The starting design was a 91-residue helical minibinder, modelled against a type II toxin-antitoxin system RelE/ParE family toxin from Chlorobiaceae. Its first two helices lay across a helical face of the toxin, while the loop between them and the beginning of helix 2 rested on a neighbouring strand.

Target sequence: MNPGFQITPVENGLRGSLYAVQVSGQEKTEFDRFLESEEVRAASEYRALVTRLDDMVERLGFRKQFFKKEGSIRDSVEALHYGNGKLRLYCLRWSGVLLIVGYGGVKTTRTYQENPVLREAVAFLQEVDARVAARQKTGEIHIDPDTGLIGGDLVFSGED

Starting design: MKIPDIVFEFYMIFRKHVSVEHSKLKNEGVRIMRELMEALEKSGKKNAKEHIEKHVKELKKLIKKLKKAGVNVKEIKKGLKEMYEKLMKKV

Modelled complex:
């Protein structure tokens, strides 16, 4: 059985809307877990990555240049990074105005697949991406193309 | 602990305790702290105290707006006091 999750609002700004994935039964979002990780907080670019994310919400938008495409061309999974650092925050970048952040870590391996934590973070977001897209297709979720605000049913039950 | 990290510590407290339904005030606070970090990175030691006093005054005014809007400001006020004290020791 895969656990359920919800898409939880984090921040609304002039240039975008930021959401996080929250696993059912957890008080903290996956983004909260990322921010609280000792490994993540020890990364030299931690402050820069967090402040840039807030700056994207208010001033810059979620521009492609701040992300690396990881996962499949077919999905929306990308990694937020800063400079030449190895810190990665895995996200669904659906547009320049909508970002759904998941989990991440420090990528010391050549590929994220070689790191079990990063591999699992990406796989989970690929599931989230598919399930949100399905509800958008059926009309159960709608996305404002100008603001990135998501309306509709953002609570996803577990699957057996 | 370096000076930008001291401001960032408060930055993280602030963003944790101001929820999405107060996004305008949250974004104002984020702006003030970004400006403080930038000012302290660029200024010499002689101007640092002036920048700290100016931006802390702006943050105190913002905290009053947040309290009026119904936000529980207890941890934000505590964090601001701690940031001020740590910054003044460094300059």
């Amino acid at each position: 059985m895969n656990p359920g999750f919800q898409i939880t609002p984090v921040e609304n700004g002039l240039r975008g809307s930021l959401y996080a994935v929250q696993v059912s039964g957890q008080e903290k979002t996956e983004f909260d877990r990322f921010l609280e990780s000792e490994e993540v907080r020890a990364a030299s670019e931690y402050r820069a990555l967090v402040t840039r994310l807030d700056d994207m919400v208010e001033r810059l938008g979620f521009r492609k240049q701040f992300f690396k495409k990881e996962g499949s061309i077919r999905d929306s999974v990308e990694a937020l990074h800063y400079g030449n650092g190895k810190l990665r925050l895995y996200c669904l970048r659906w547009s320049g105005v909508l970002l759904i952040v998941g989990y991440g870590g420090v990528k010391t391996t050549r590929t994220y697949q070689e790191n079990p934590v990063l591999r699992e973070a990406v796989a989970f977001l690929q599931e989230v991406d598919a399930r949100v897209a399905a509800r958008q297709k059926t009309g159960e979720i709608h996305i404002d193309p100008d603001t990135g605000l998501i309306g509709g049913d953002l609570v996803f039950s577990g699957e057996d | 602990m370096k000076i930008p990290d001291i401001v960032f510590e408060f930055y993280m407290i602030f963003r944790k305790h101001v929820s999405v339904e107060h996004s305008k005030l949250k974004n104002e606070g984020v702006r003030i702290m970004r400006e403080l970090m930038e000012a302290l990175e660029k200024s010499g030691k002689k101007n640092a105290k002036e920048h700290i006093e100016k931006h802390v005054k702006e943050l105190k005014k913002l905290i009053k707006k947040l309290k009026k809007a119904g936000v529980n400001v207890k941890e934000i006020k505590k964090g601001l006091k701690e940031m001020y004290e740590k910054l003044m020791k460094k300059v």

On binder helix 1, Phe8 sat against target Tyr46, Arg47, Val50 and Thr51, and Met12 against target Leu35. Binder Tyr11 rested on target Thr51 and hydrogen-bonded to target Asp54, while binder Asp5 and Arg15 formed salt bridges with target Arg47 and Asp54, respectively. From the binder's loop, Val20 covered Pro9, Val10 and Glu11 of the target strand. On helix 2, Ser23 and Asn27 hydrogen-bonded to the backbone of target Asn12, and Lys26 to that of target Val10. Binder Asn27 also reached target Glu58, and binder Arg34 lay near the similarly charged target Arg59.

The structures and binding outcomes here are all computed predictions, with no affinity measurements behind them. Every mutation was in the binder, and each candidate was made from and compared with the running best, initially the starting design.

Asn27→His was predicted to diminish binding. The asparagine had hydrogen-bonded to target Glu58 and the backbone of target Asn12. Histidine exchanged those bonds for one to target Glu11 and lay against target Glu11, Gly13 and Glu58, while binder Tyr11 lost its packing on target Thr51. The new contacts apparently did not make up for the old, and the starting design remained the running best.

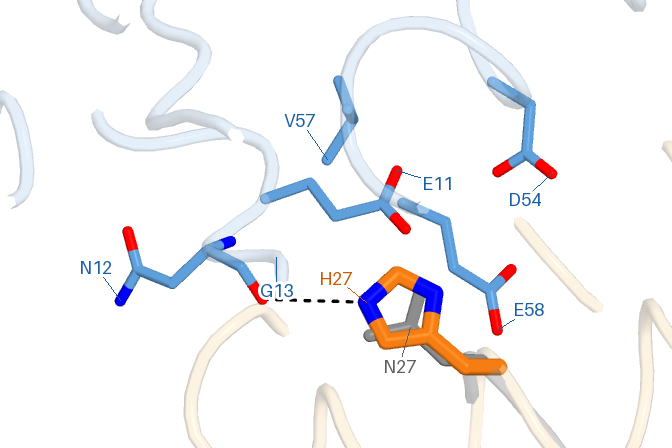
Asn27→His, with the old side chain in gray, the new one in orange, and target residues including Glu11, Asn12 and Glu58 in blue. Throughout, dashed lines are the polar contacts of just the one model drawn; a bond that most other predictions lack is treated as absent in the text.

Met33→Gly, in helix 2, was expected to enhance affinity greatly. Neither residue made steady contact with the target, but the interface changed elsewhere: binder Met12 reached target Val50, binder Val30 settled on target Asp54, and binder Asn27 gained a hydrogen bond to target Glu11. Glycine usually destabilizes a helix, yet removing this side chain may have let the helices seat more closely on the toxin. This candidate became the running best.

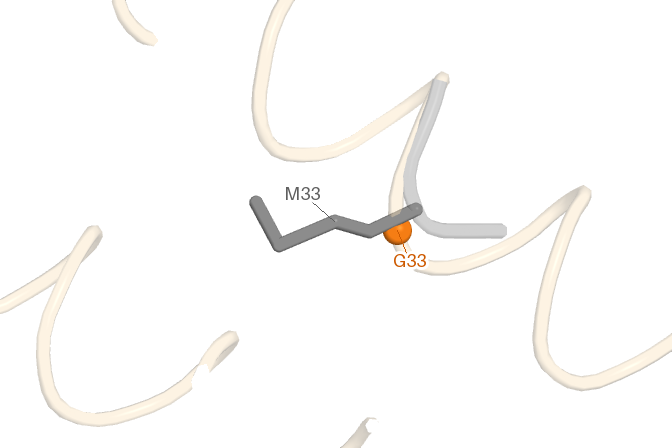
Met33→Gly, with no target residue close enough to be drawn.

Ile3→Leu, near the start of helix 1, was predicted to boost binding. Neither side chain engaged the target steadily, so the contacts do not explain the gain, although leucine's greater preference for helices could have contributed. The mutation was carried forward with Gly33.

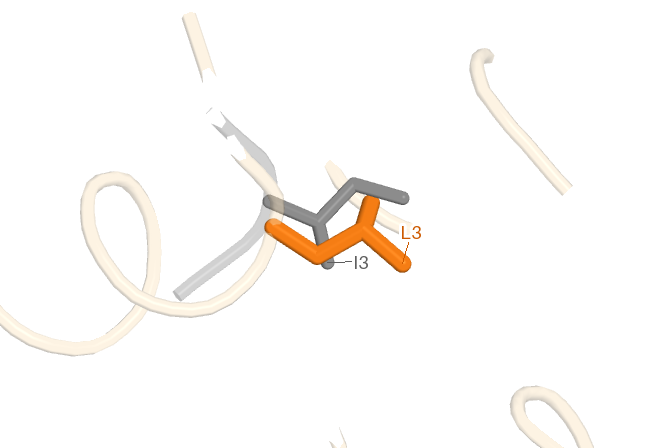
Ile3→Leu, with no target residue near enough to appear.

Asp5→Ala + Asn27→Asp was expected to reduce affinity sharply. The candidate could not be placed reliably on the target, so its contacts are unknown. Alanine could not keep the salt bridge from binder Asp5 to target Arg47, and in the earlier pose an aspartate at position 27 would bring negative charge near target Glu11 and Glu58. Either change could have been responsible, and neither was kept.

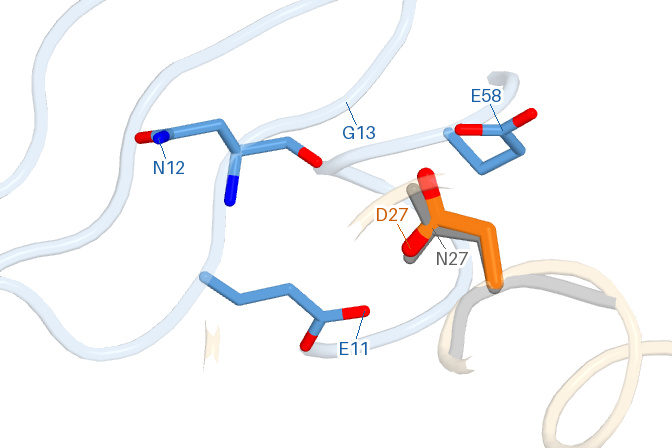
Asn27→Asp, with the candidate laid onto the earlier design's pose beside target Glu11, Asn12, Gly13 and Glu58.

In helix 1, Pro4→Glu + Tyr11→Arg was predicted to diminish binding greatly. Binder Pro4 had only grazed target Arg47, and glutamate formed a salt bridge with it. Arginine at position 11 likewise paired with target Asp54, but gave up the tyrosine's packing on target Thr51 and Asp54. Binder Phe8 also came away from target Thr51, and binder Met12 from target Val50. The added charge pairs seem to have been a poor trade for close packing, though the effects of the two mutations were not separated. Both were dropped.

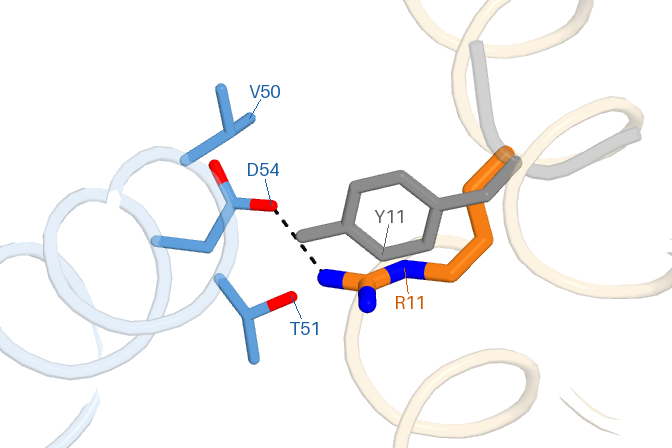
Tyr11→Arg beside target Val50, Thr51 and Asp54.

With Glu41→Tyr, the prediction was for reduced affinity. The glutamate, far along helix 2, formed a salt bridge with target Arg47 in the running best, whereas tyrosine found no lasting partner. Losing that charge pair was the likely cost, and Glu41 stayed.

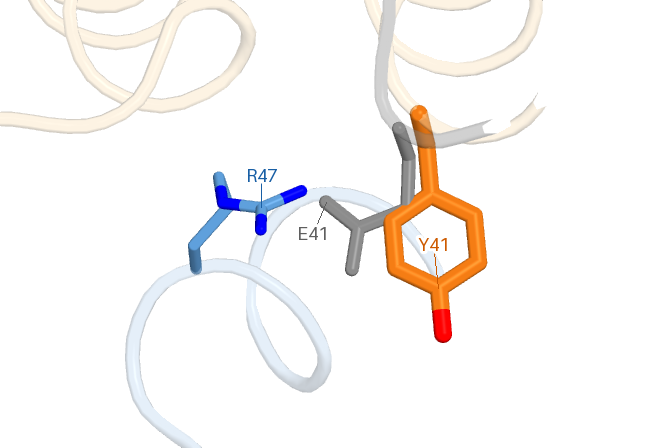
Glu41→Tyr beside target Arg47.

The loop mutation Val20→Leu was predicted to diminish binding by a wide margin. Valine had covered target Pro9, Val10 and Glu11, and leucine touched target Asn12 in place of Val10. Binder Ser23 lost its packing on target Asn12, and binder Lys26 its hydrogen bond to the backbone of target Val10. The longer side chain may have disturbed the fit of its neighbours along the strand. Valine was retained.

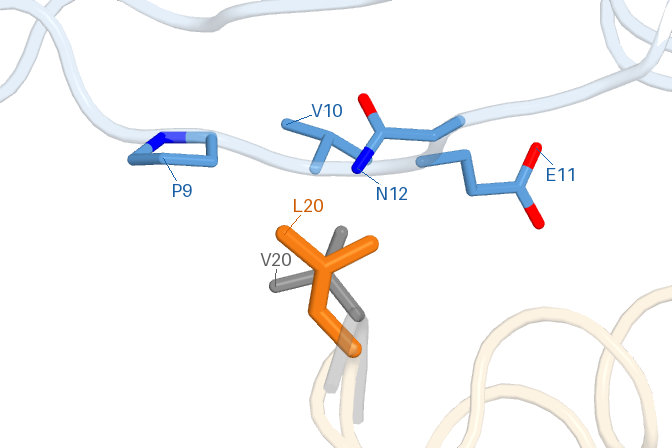
Val20→Leu against target Pro9, Val10, Glu11 and Asn12.

Ser23→Asn + Met37→Arg, both in helix 2, was expected to reduce affinity substantially. Asparagine kept the serine's contact with target Asn12 and hydrogen-bonded to its backbone. Binder Met37, however, had lain against target Arg47 and Thr51, while arginine only brushed target Thr51 and Asp54. Binder Arg34 gained a salt bridge to target Asp54, but binder Tyr11 lost its hydrogen bond there and its packing on target Thr51. The lost packing casts suspicion on position 37 without isolating it. The running best was unchanged.

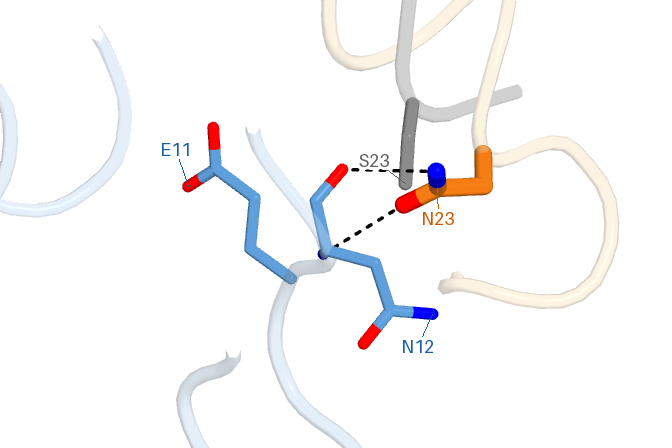
Ser23→Asn beside target Glu11 and Asn12.

Ala69→Lys left predicted binding about the same. This position lay in helix 3, where neither residue had a steady contact with the target, which probably explains why the added charge mattered so little. The mutation was not carried forward.

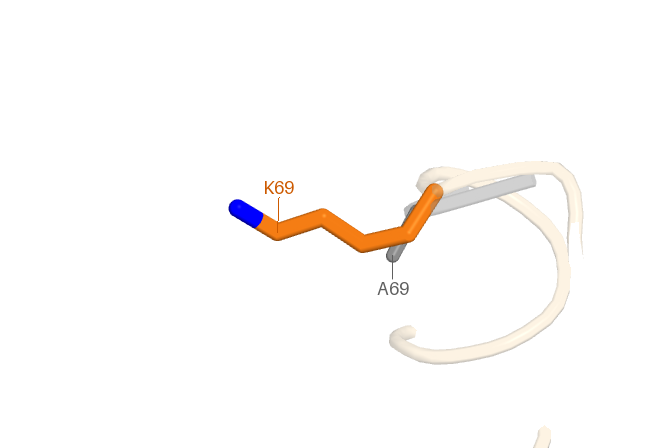
Ala69→Lys, with no target residue within drawing distance.

Lys26→Gly + Arg34→Lys was predicted to diminish binding severely, and no dependable bound arrangement emerged. In the running best, binder Lys26 held the backbone of target Val10 and lay along target Glu11, while binder Arg34 had both packing and a salt bridge with target Asp55. Glycine removed the first side chain altogether and may have loosened helix 2. Lysine kept the second one's charge but lacked arginine's broad, flat end group. Their shares of the loss are unknown, and both were set aside.

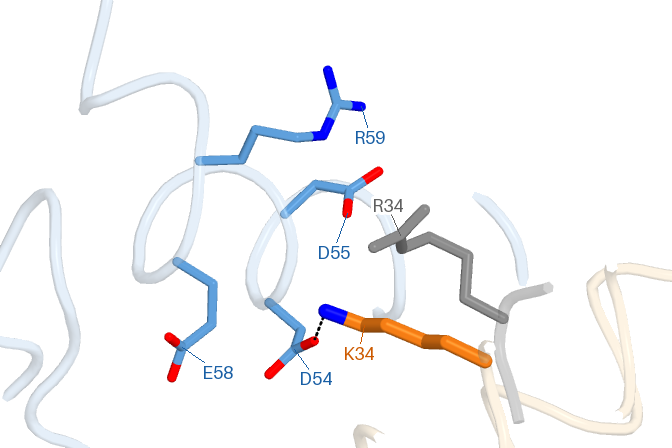
Arg34→Lys near target Asp54, Asp55, Glu58 and Arg59.

Val20→Tyr was expected to reduce affinity greatly. Tyrosine kept the valine's contacts with target Pro9, Val10 and Glu11 and added target Asn12, but helix 1 sat differently. Binder Phe8 and Tyr11 both left target Thr51, and Tyr11 lost its hydrogen bond to target Asp54. New contacts, including binder Val7 on target Thr51 and a salt bridge from binder Glu9 to target Arg47, apparently did not compensate. As with leucine, extra bulk in the loop seems to have displaced other parts of the interface, and valine stayed.

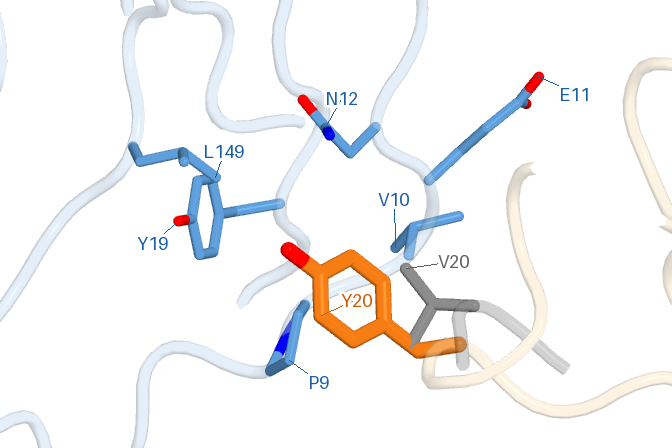
Val20→Tyr among target Pro9, Val10, Glu11, Asn12, Tyr19 and Leu149.

On its own, Tyr11→Lys was predicted to diminish binding sharply. Lysine formed a salt bridge with target Asp54, replacing the tyrosine's hydrogen bond to that residue and its packing there and on target Thr51. Binder Phe8 lost target Thr51 as well, while binder Arg15 and Arg34 gained salt bridges to target Glu11 and Glu58, respectively. Together with the earlier arginine candidate, this suggests that the ring's fit against the target helix mattered more than charge pairing. Tyr11 was kept.

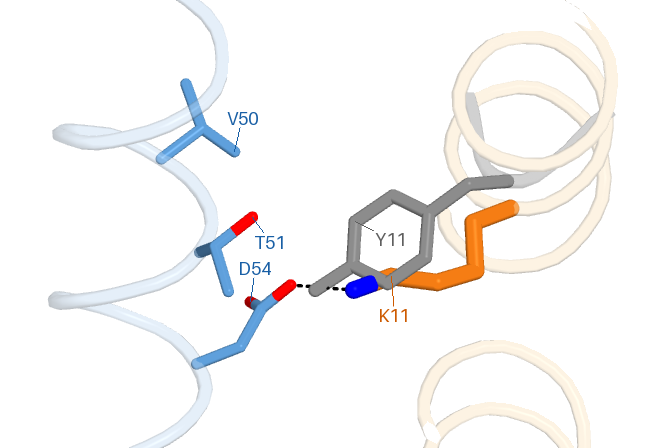
Tyr11→Lys beside target Val50, Thr51 and Asp54.

For Arg34→Tyr, the expectation was greatly reduced affinity. The mutation removed a positive charge near target Arg59, but also the salt bridge and packing with target Asp55. Tyrosine leaned on target Thr51 instead, and packing was lost between binder Met12 and target Val50 and between binder Arg15 and target Asp54. Arginine's contacts were probably worth more than the nearby repulsion cost, and it remained in place.

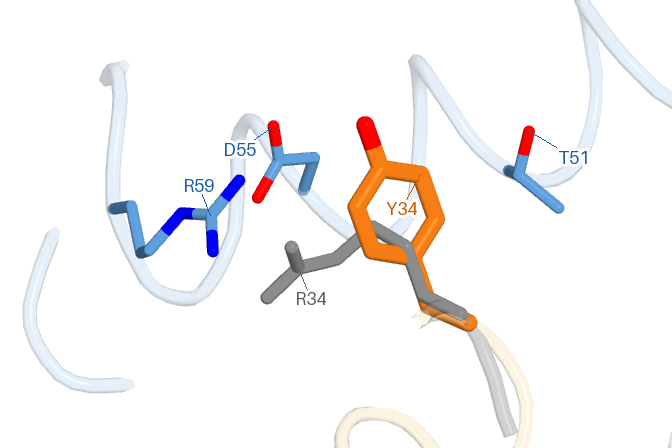
Arg34→Tyr near target Thr51, Asp55 and Arg59.

Met1→Glu + His17→Asn made no appreciable difference to predicted binding. Neither position, one at the binder's N-terminus and the other in helix 1, was in steady contact with the target before or after. The running best stayed as it was.

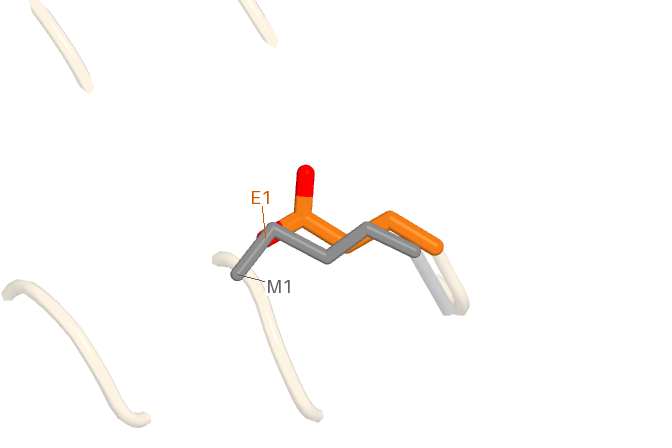
Met1→Glu, with no target residue close enough to be shown.

Val20→Ile + Met37→Asp was predicted to diminish binding greatly. The binder's placement became too uncertain to assign contacts. Isoleucine added bulk where valine had fitted target Pro9, Val10 and Glu11, and aspartate put a short, charged group where methionine had stretched to target Arg47 and Thr51. Either could plausibly have upset the fit, and neither was adopted.

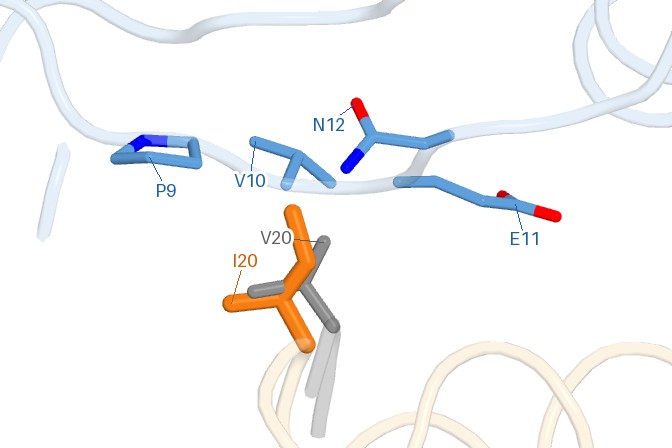
Val20→Ile with target Pro9, Val10, Glu11 and Asn12.

Tyr11→His + Glu41→Asp was expected to reduce affinity by a large margin. The polar contacts survived, as histidine hydrogen-bonded to target Asp54 and aspartate paired with target Arg47. The smaller ring, however, did not reproduce the tyrosine's packing on target Thr51 and Asp54, and binder Arg15, Ser23 and Lys26 lost packing too. This fits a need for tyrosine's larger surface at position 11, although the shorter acid at position 41 may have contributed. Both mutations were discarded.

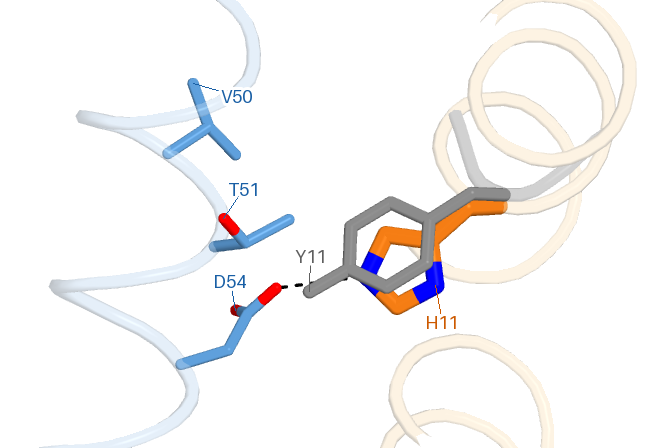
Tyr11→His beside target Val50, Thr51 and Asp54.

Strongly diminished binding was predicted for Lys26→Met. Methionine still lay against target Glu11 but could not donate the lysine's hydrogen bond to the backbone of target Val10. Helix 1 changed its contacts too: binder Phe8 and Tyr11 left target Thr51, and Tyr11 lost its bond to target Asp54, while new contacts appeared with target Arg47 and Val50. The lysine's charged tip may have helped position the whole binder by holding the strand. Lys26 was retained.

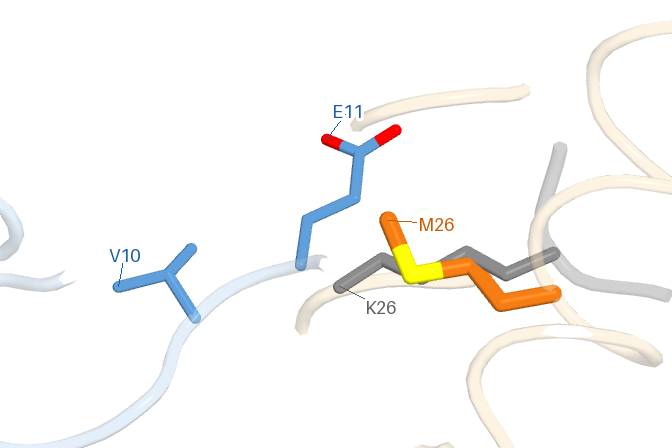
Lys26→Met beside target Val10 and Glu11.

Asn27→Phe + Val30→Phe, on neighbouring turns of helix 2, was expected to enhance affinity. Binder Phe27 gave up the asparagine's hydrogen bonds and spread over target Glu11, Gly13, Val57 and Glu58. Binder Phe30 kept the valine's contact with target Asp54 and extended to target Glu11. Binder Arg15 shifted its packing from target Asp54 to target Phe31 and gained a salt bridge to target Glu11. Binder Met37 left target Thr51, and binder Lys26 lost its backbone hydrogen bond, though it paired with target Glu11. The rings may have filled the space between the target's strand and helix well enough to outweigh these losses, but neither can be credited alone. This candidate became the running best.

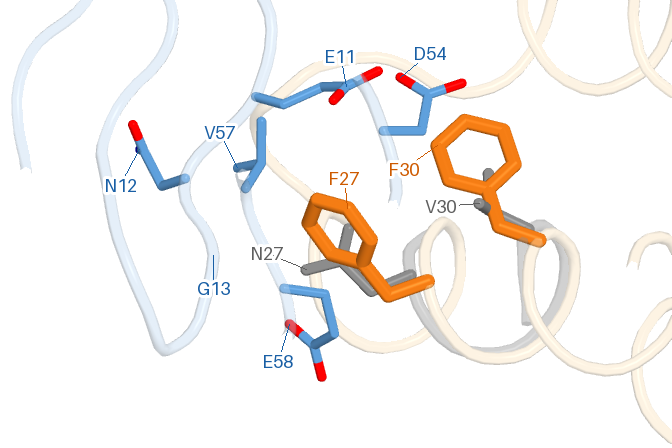
Asn27→Phe + Val30→Phe among target Glu11, Asn12, Gly13, Asp54, Val57 and Glu58.

The best design overall carried Ile3→Leu + Asn27→Phe + Val30→Phe + Met33→Gly. Together these mutations were predicted to boost binding greatly over the starting design, and the interface was modelled with confidence.

Final design: MKLPDIVFEFYMIFRKHVSVEHSKLKFEGFRIGRELMEALEKSGKKNAKEHIEKHVKELKKLIKKLKKAGVNVKEIKKGLKEMYEKLMKKV

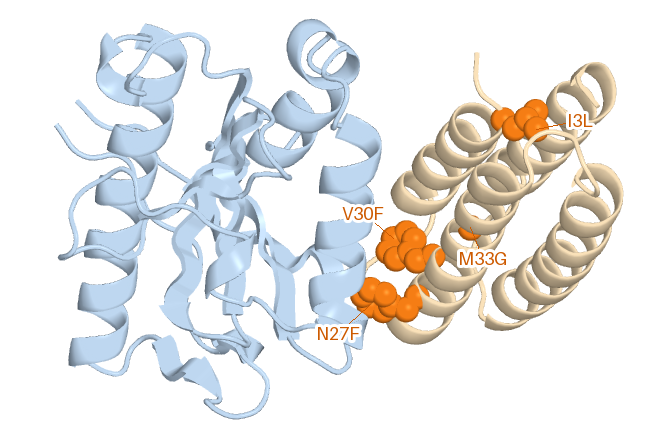
The whole final complex, with the target in pale blue, the binder in pale orange and the side chains that differ from the start as orange spheres.

Against this target, the predictions favored a binder that packed closely on the helix running from target Tyr46 to Arg59 while also holding the strand from target Pro9 to Gly13. On binder helix 1, that meant hydrophobic Phe8 and Met12 around target Val50, and a tyrosine at position 11 to cover target Thr51 and hydrogen-bond to target Asp54. Along the strand, they favored the binder's compact Val20, small polar Ser23 and positively charged Lys26, with the Phe27 and Phe30 pair spanning strand and helix. Around this core, binder Asp5 and Glu41 matched the charge of target Arg47, binder Met37 lay against it, and binder Arg15 and Arg34 paired with the target's acidic Glu11, Asp54 and Asp55. Binder Gly33 and Leu3 were preferred despite making no steady target contact.

The predictions weighed against larger side chains at binder position 20, histidine at 27, trading the tyrosine at 11 for a positive charge, and removing the charged groups at 26, 34 or 41. Charged residues at 37 and aspartate at 27 also fared poorly, though they were tried only alongside other mutations. Above all, extra salt bridges were not expected to enhance affinity when they came at the expense of packing around target Thr51.